# Side-chain replacements in a nanobody against a bacterial GTP-binding protein

The target is a GTP-binding protein from Pseudomonadota, or possibly one domain of it: MNIEHHDLIHELPEHRERIHQLLTSNTHFSRLFDEYHQVTKEVERLEGLGMPVTDESISTMKGTRLKLKDELYAMIQHS

The starting nanobody, numbered sequentially along its chain: QVQLQESGGGSVQAGGSLKLSCAASGRSLSDLSVGWFRQAPGQDREFVATITRLGITVYADSVKGRFTISRDNAKNTGYLQMNSLKPEDTAVYYCAAGRRLFLITESEVDYWGQGTQVTVSS

Predicted complex (target, then binder):
Amino acid sequence: MNIEHHDLIHELPEHRERIHQLLTSNTHFSRLFDEYHQVTKEVERLEGLGMPVTDESISTMKGTRLKLKDELYAMIQHS
Amino acid sequence: QVQLQESGGGSVQAGGSLKLSCAASGRSLSDLSVGWFRQAPGQDREFVATITRLGITVYADSVKGRFTISRDNAKNTGYLQMNSLKPEDTAVYYCAAGRRLFLITESEVDYWGQGTQVTVSS
């Protein structure tokens, strides 16, 4: 499931401890974290395999990934 | 332990519309993603559309702009609105549900419905 290159912890190494803390203490964060990785993996798979989905669908999935990352990052920074 | 029951299939003239429903029982769909696949005679089952538990939608190229997937968690039901139907849309349509966020291949689906026939005549 996880590829090191696209794990949020590897993308934000300076926030590693805060991410681990939130994963154990905040169920909403944990859910969003899992969803971020799921959508990231699916976008990579569809682009790599050329699956027959619309360009609009791929763009929506990429937009969802960015929105999830922004939400996760905001939670990481909010004390 | 989810049971899926499709309804709304039938025959329609080319250019017409149908709305499929997928009622779930046994447990809530709120934690699951929902999808639709279809299978024409002699063909593999193919992806049509999926809607995540977050409400995000993904569509196959073949149905671009013509089909709309939706869900109503309060009614524990998924929907597929099919507009501008073409003879090549003729197939058995299967409701799908699963824990994976996107249900784009058969291996990602945890629960299948029994299927409902859609026939589009010219």

All structures and binding effects here come from computation rather than measurement.

## Y59→F

This replacement removes the hydroxyl from Y59 in the nanobody's CDR2. The starting design, our first running best, has no reliable predicted placement on the target, so its residues have no known partners.

By the score, the two designs are about level, and Y59 stays. The mutant's placement is just as uncertain.

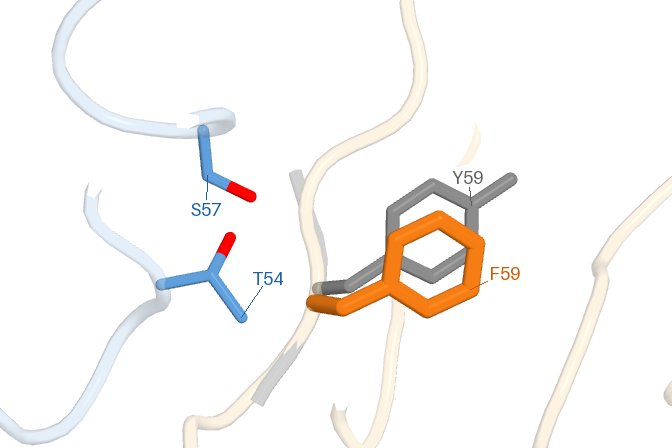
Y59→F is shown with the old side chain in gray, the new one in orange, and target residues T54 and S57 in blue. These views use one predicted model apiece and draw its polar contacts as dashes; a bond that most other predictions lack is treated as absent in the text.

## V58→N/I104→P/T105→S

CDR2 gains a polar amide at 58, while CDR3 takes a proline and a serine.

The mutant is inferior by the score and is dropped. Proline restricts the backbone and may distort the loop, but no dependable contacts are available to support that idea.

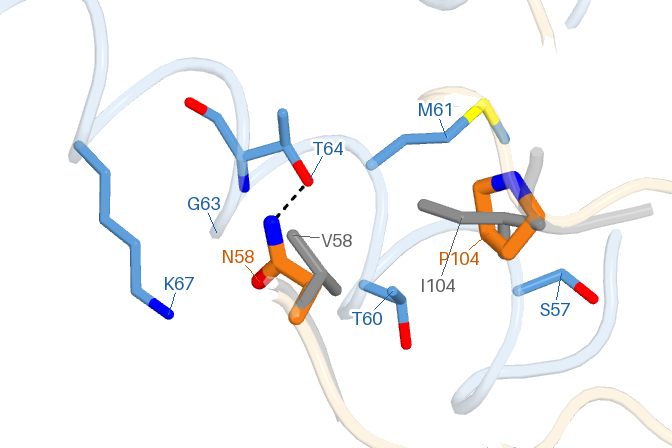
V58→N and I104→P appear near target S57, T60, M61 and T64, with the old binder laid onto the new pose.

## V58→A/I104→Y/E108→D

Here V58 shrinks, I104 becomes aromatic, and the acidic side chain at CDR3 position 108 loses a carbon.

The score rates this combination inferior to the starting design. Its docking remains unresolved, and the three effects cannot be separated.

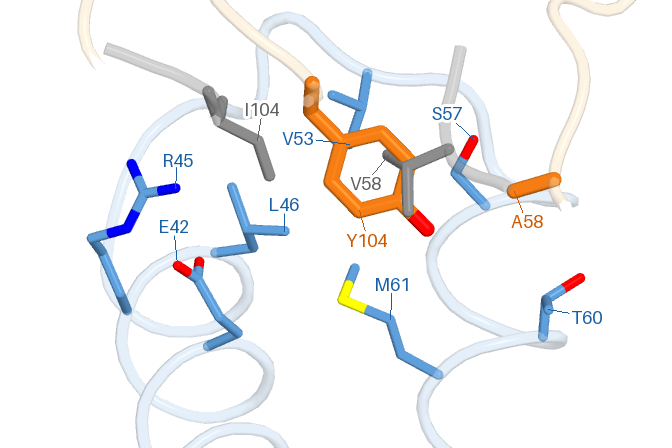
I104→Y and V58→A are drawn with target E42, R45, L46, V53, S57 and M61.

## V58→M

On its own, the short, branched V58 gives way to a long, flexible methionine.

The result is inferior by the score, so valine remains. Both residues are hydrophobic, which suggests that size or shape matters here.

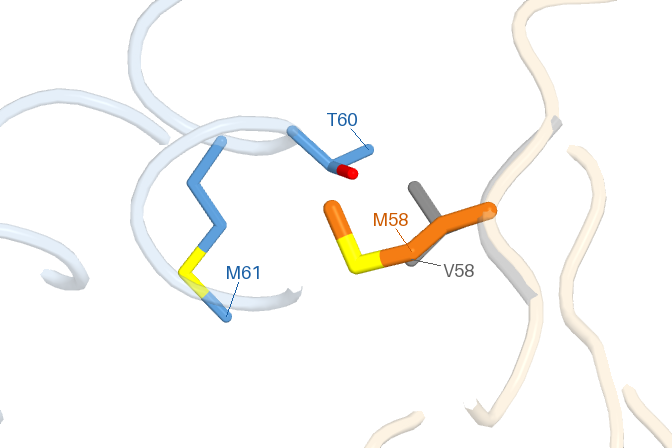
V58→M appears beside target T60 and M61, with the old binder laid onto the new pose.

## V58→D/L101→H/T105→I

Two hydrophobic residues, V58 and CDR3's L101, become charged or polar, while T105 trades its hydroxyl for more hydrocarbon.

By the score, this mutant is inferior and is set aside. Burying aspartate can be costly, but the model is too uncertain to say whether that happens.

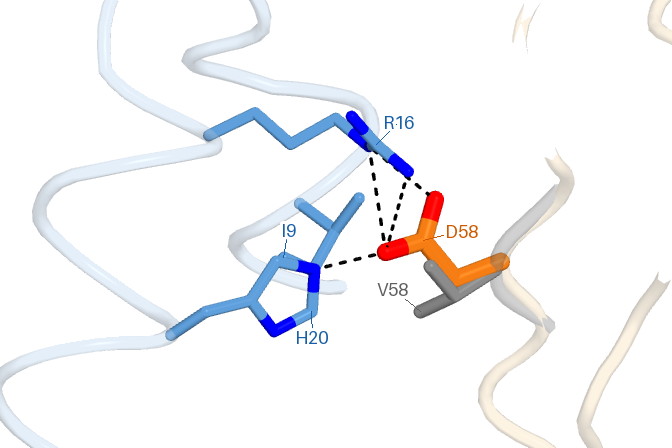
V58→D appears with target I9, R16 and H20, with the old binder laid onto the new pose.

## F102→W

The aromatic ring of F102 in CDR3 is enlarged to an indole.

Tryptophan proves inferior by the score, and F102 stays. The extra bulk may be hard to accommodate, though no trustworthy pose shows where.

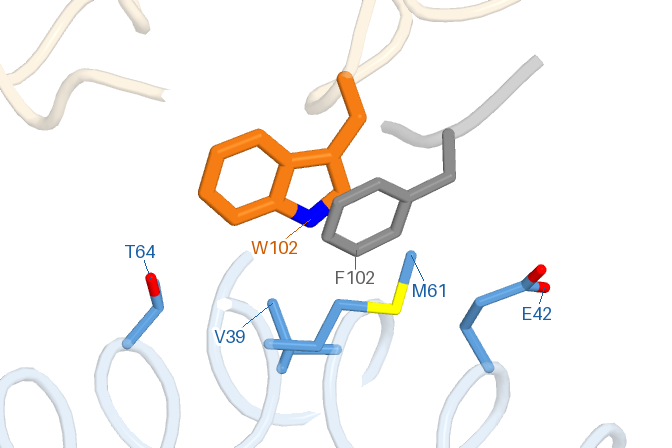
F102→W is shown with target V39, E42, M61 and T64.

## R53→M/I104→R/E108→D

CDR2 loses the positive charge of R53, CDR3 gains one at 104, and E108 is shortened.

This rearrangement is inferior by the score and is discarded. With the binding mode still unclear, contacts offer no explanation.

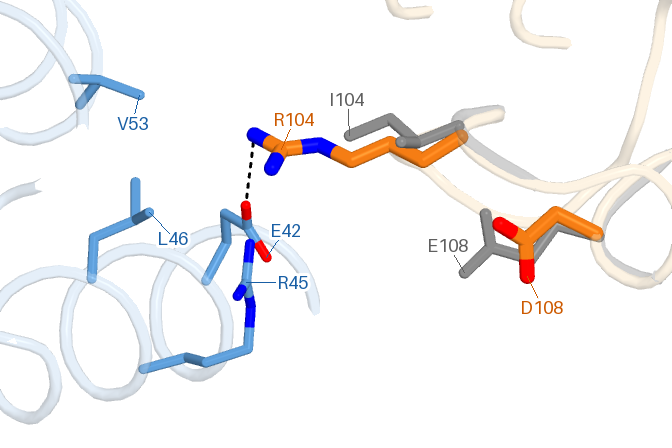
I104→R and E108→D appear near target E42, R45, L46 and V53, with the old binder laid onto the new pose.

## I104→S

A small, polar serine takes the place of the hydrophobic I104.

The score finds the mutant inferior, so isoleucine is retained. No firm pose emerges, but because this replacement comes alone, it hints that position 104 benefits from nonpolar bulk.

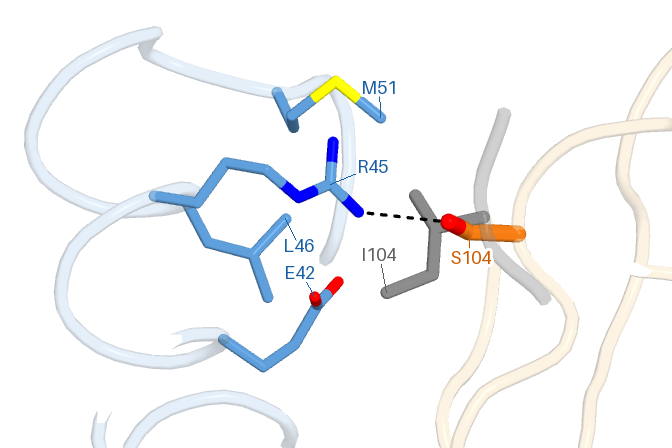
I104→S is drawn with target E42, R45, L46 and M51.

## L54→I

In CDR2, L54 becomes its isomer, moving the branch closer to the backbone.

The score barely distinguishes the two, and the running best stands. Similar size and hydrophobicity may make them interchangeable in this poorly placed design.

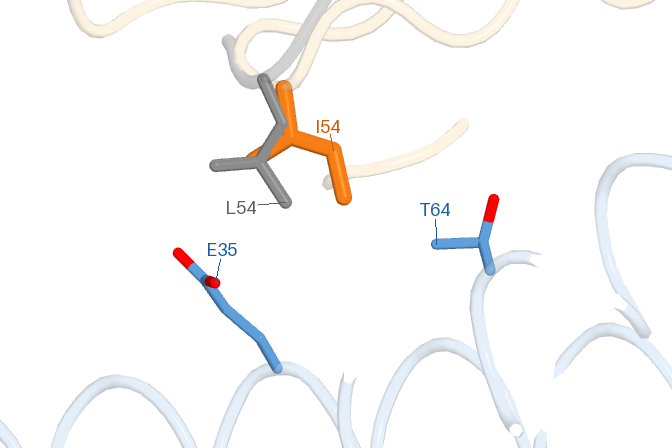
L54→I is shown with target E35 and T64.

## I56→Y/F102→W/T105→K

Large aromatics enter at CDR2 position 56 and at 102, along with a positive charge at 105.

Together they are inferior by the score, and none is kept. The pose is again unreliable. Since F102→W was unfavorable alone, this mutant says little about its two companions.

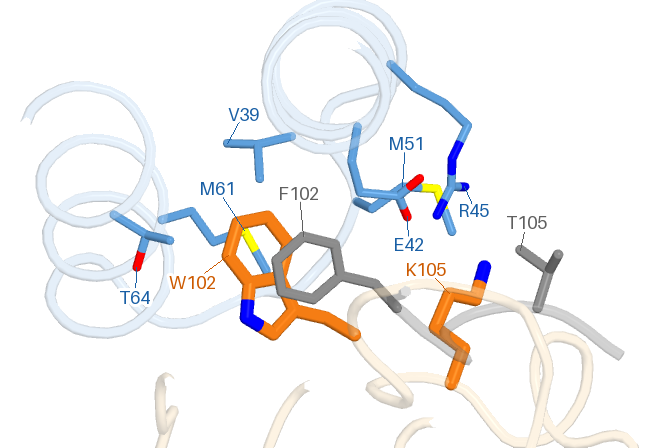
F102→W and T105→K are drawn with target V39, E42, R45, M51, M61 and T64.

## D31→W/R53→N/L54→I

D31 in CDR1 and R53 both lose their charges, and the isoleucine at 54 returns.

Against the starting design, the mutant is inferior by the score and is dropped. L54→I was neutral alone, so the other replacements are likelier causes, although no reliable contacts confirm this.

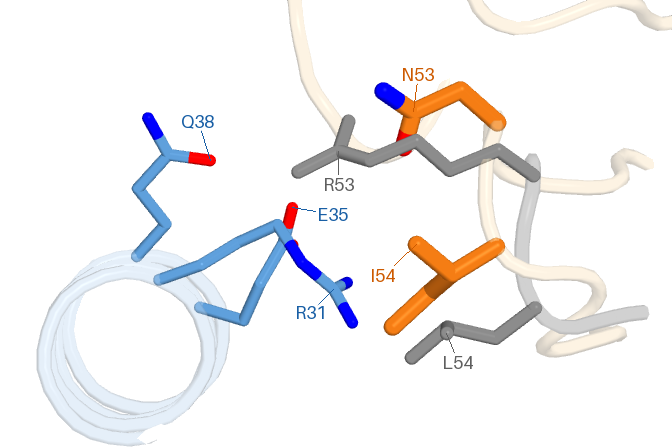
R53→N and L54→I are shown with target R31, E35 and Q38.

## T105→R

The short T105, which has no established partner, becomes a long, positively charged arginine.

This mutant is superior by the score and becomes the running best. The model now places the nanobody with confidence: R105 forms a salt bridge with target E42 and lies against target R45.

The salt bridge and packing probably outweigh repulsion between the two arginines, giving CDR3 an anchor that threonine could not. Lysine might offer a similar charge pair, but it appeared only alongside other replacements.

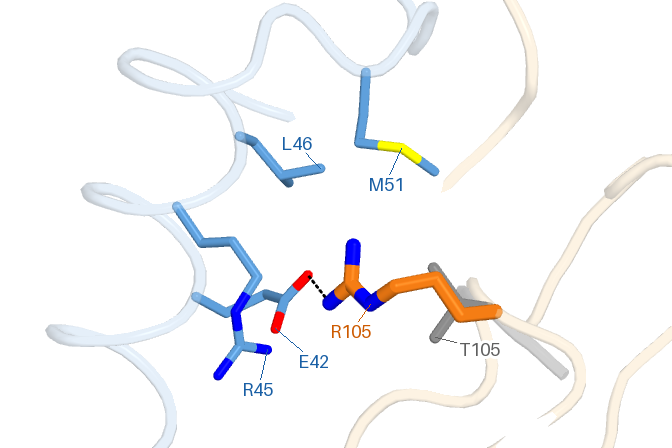
T105→R is drawn with target E42, R45, L46 and M51.

## I104→L

With R105 carried forward, the neighboring I104 rests against target E42 and L46. Leucine has the same volume but branches farther from the backbone.

By the score, leucine is superior, and it joins the running best. L104 keeps both contacts and also reaches target M51, as does the nanobody's framework residue F47.

The shifted branch seems to fit the hydrophobic patch of target L46 and M51 more closely. That patch could also explain why serine fared poorly here.

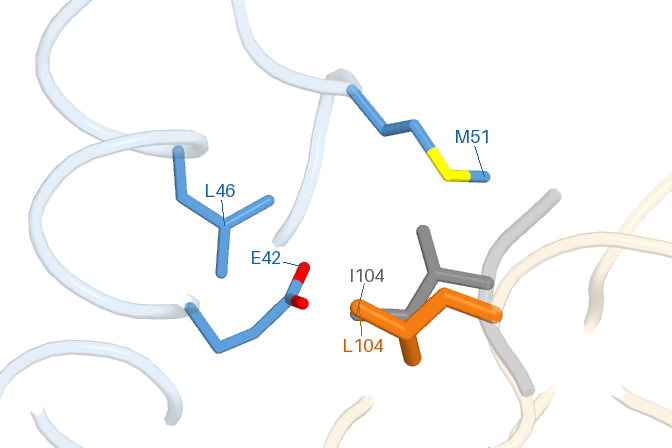
I104→L is shown with target E42, L46 and M51.

## V58→L

The nanobody's V58 nestles among target V53, S57 and M61. Leucine adds one carbon.

The mutant is inferior by a large margin in the score, and V58 stays. The model can no longer settle on a pose, so new contacts cannot be assigned.

A snug site suited to valine is a plausible explanation. Methionine was also unfavorable alone, and alanine, asparagine and aspartate each appeared in inferior combinations.

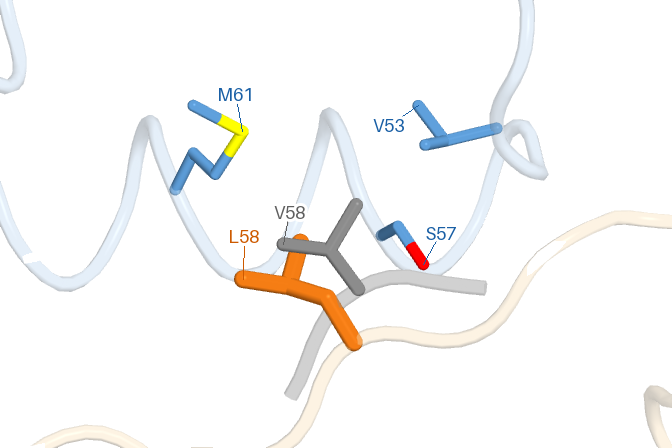
V58→L is drawn with target V53, S57 and M61.

## Y59→F with L104 and R105 present

In the running best, the backbone of Y59 hydrogen-bonds to the backbone of target T54 and to target S57. The replacement again removes the ring's hydroxyl.

The score is essentially unchanged, and tyrosine is kept. F59 makes the same hydrogen bonds, so the hydroxyl is probably dispensable: this position meets the target through its main chain.

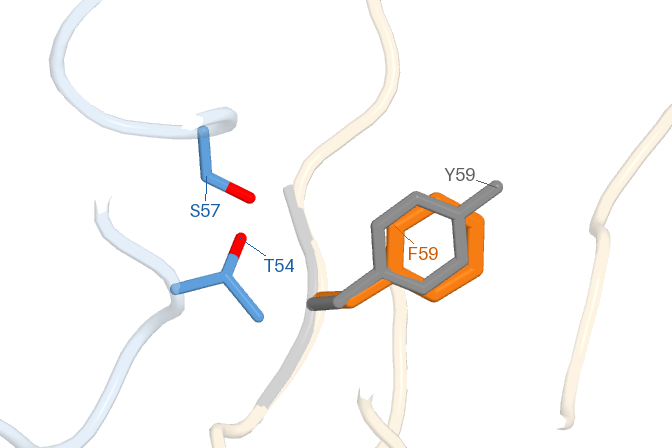
Y59→F is shown with target T54 and S57.

## I56→T/L101→S/F102→Y

Each replacement introduces a hydroxyl. In the running best, I56 leans on target T64, while L101 touches target Q38 and hydrogen-bonds to it through the backbone. F102 lies against target V39, E42 and M61.

The score judges this mutant superior, making it the new running best. T56 hydrogen-bonds to target T64 and contacts target M61. S101 preserves the interactions with Q38 and adds side-chain hydrogen bonds to target E35 and Q38. Y102 keeps the partners phenylalanine had.

Small hydroxyl-bearing residues plausibly suit these polar helix positions better than hydrocarbon does. Because the three arrived together, none can claim the gain alone.

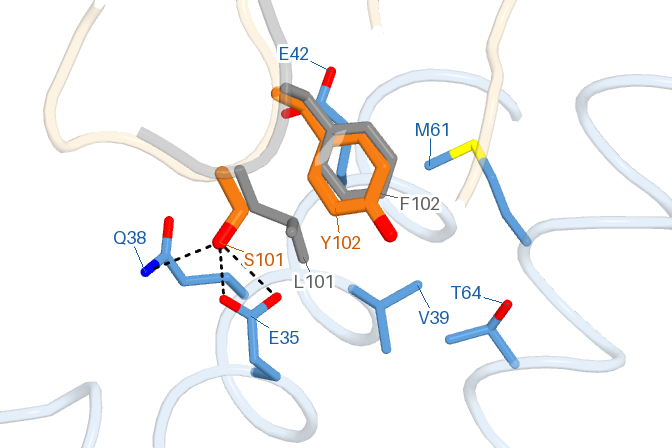
F102→Y and L101→S are drawn with target E35, Q38, V39, E42, M61 and T64.

## The resulting design

The overall best carries I56→T/L101→S/F102→Y/I104→L/T105→R. It is far superior to the starting design by the score, and its interface is predicted with confidence.

Its sequence is: QVQLQESGGGSVQAGGSLKLSCAASGRSLSDLSVGWFRQAPGQDREFVATITRLGTTVYADSVKGRFTISRDNAKNTGYLQMNSLKPEDTAVYYCAAGRRSYLLRESEVDYWGQGTQVTVSS

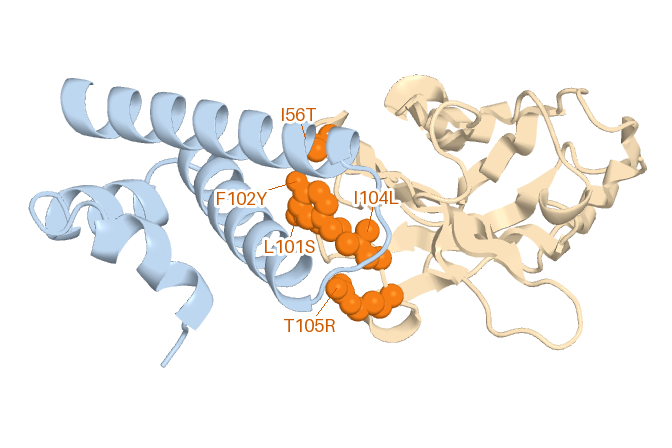
The whole complex shows the target in pale blue, the nanobody in pale orange, and side chains that differ from the start as orange spheres.

## What this target wants from a binder

The predictions favor a binder that spans two target helices and the loop between them. Along the first helix, they favor arginine at nanobody position 105 to pair with target E42. The nanobody's R53 and E108 add salt bridges to target E35 and R45, although neither was varied alone. Some like charges remain close, including nanobody R100 and target R45.

The nonpolar contacts appear sensitive to shape. The models prefer leucine at 104 against target L46 and M51, valine at 58 among target V53, S57 and M61, and phenylalanine or tyrosine at 102 over target V39 and M61.

At the polar sites, T56 and S101, favored as a set with Y102, supply hydrogen bonds to target T64, E35 and Q38. Around the target's loop, the nanobody's Y59 and D61 make backbone hydrogen bonds with target T54 and P52, respectively, and phenylalanine serves about equally well at 59.

The predictions argue against serine at 104, tryptophan at 102 and, most strongly, a larger side chain at 58.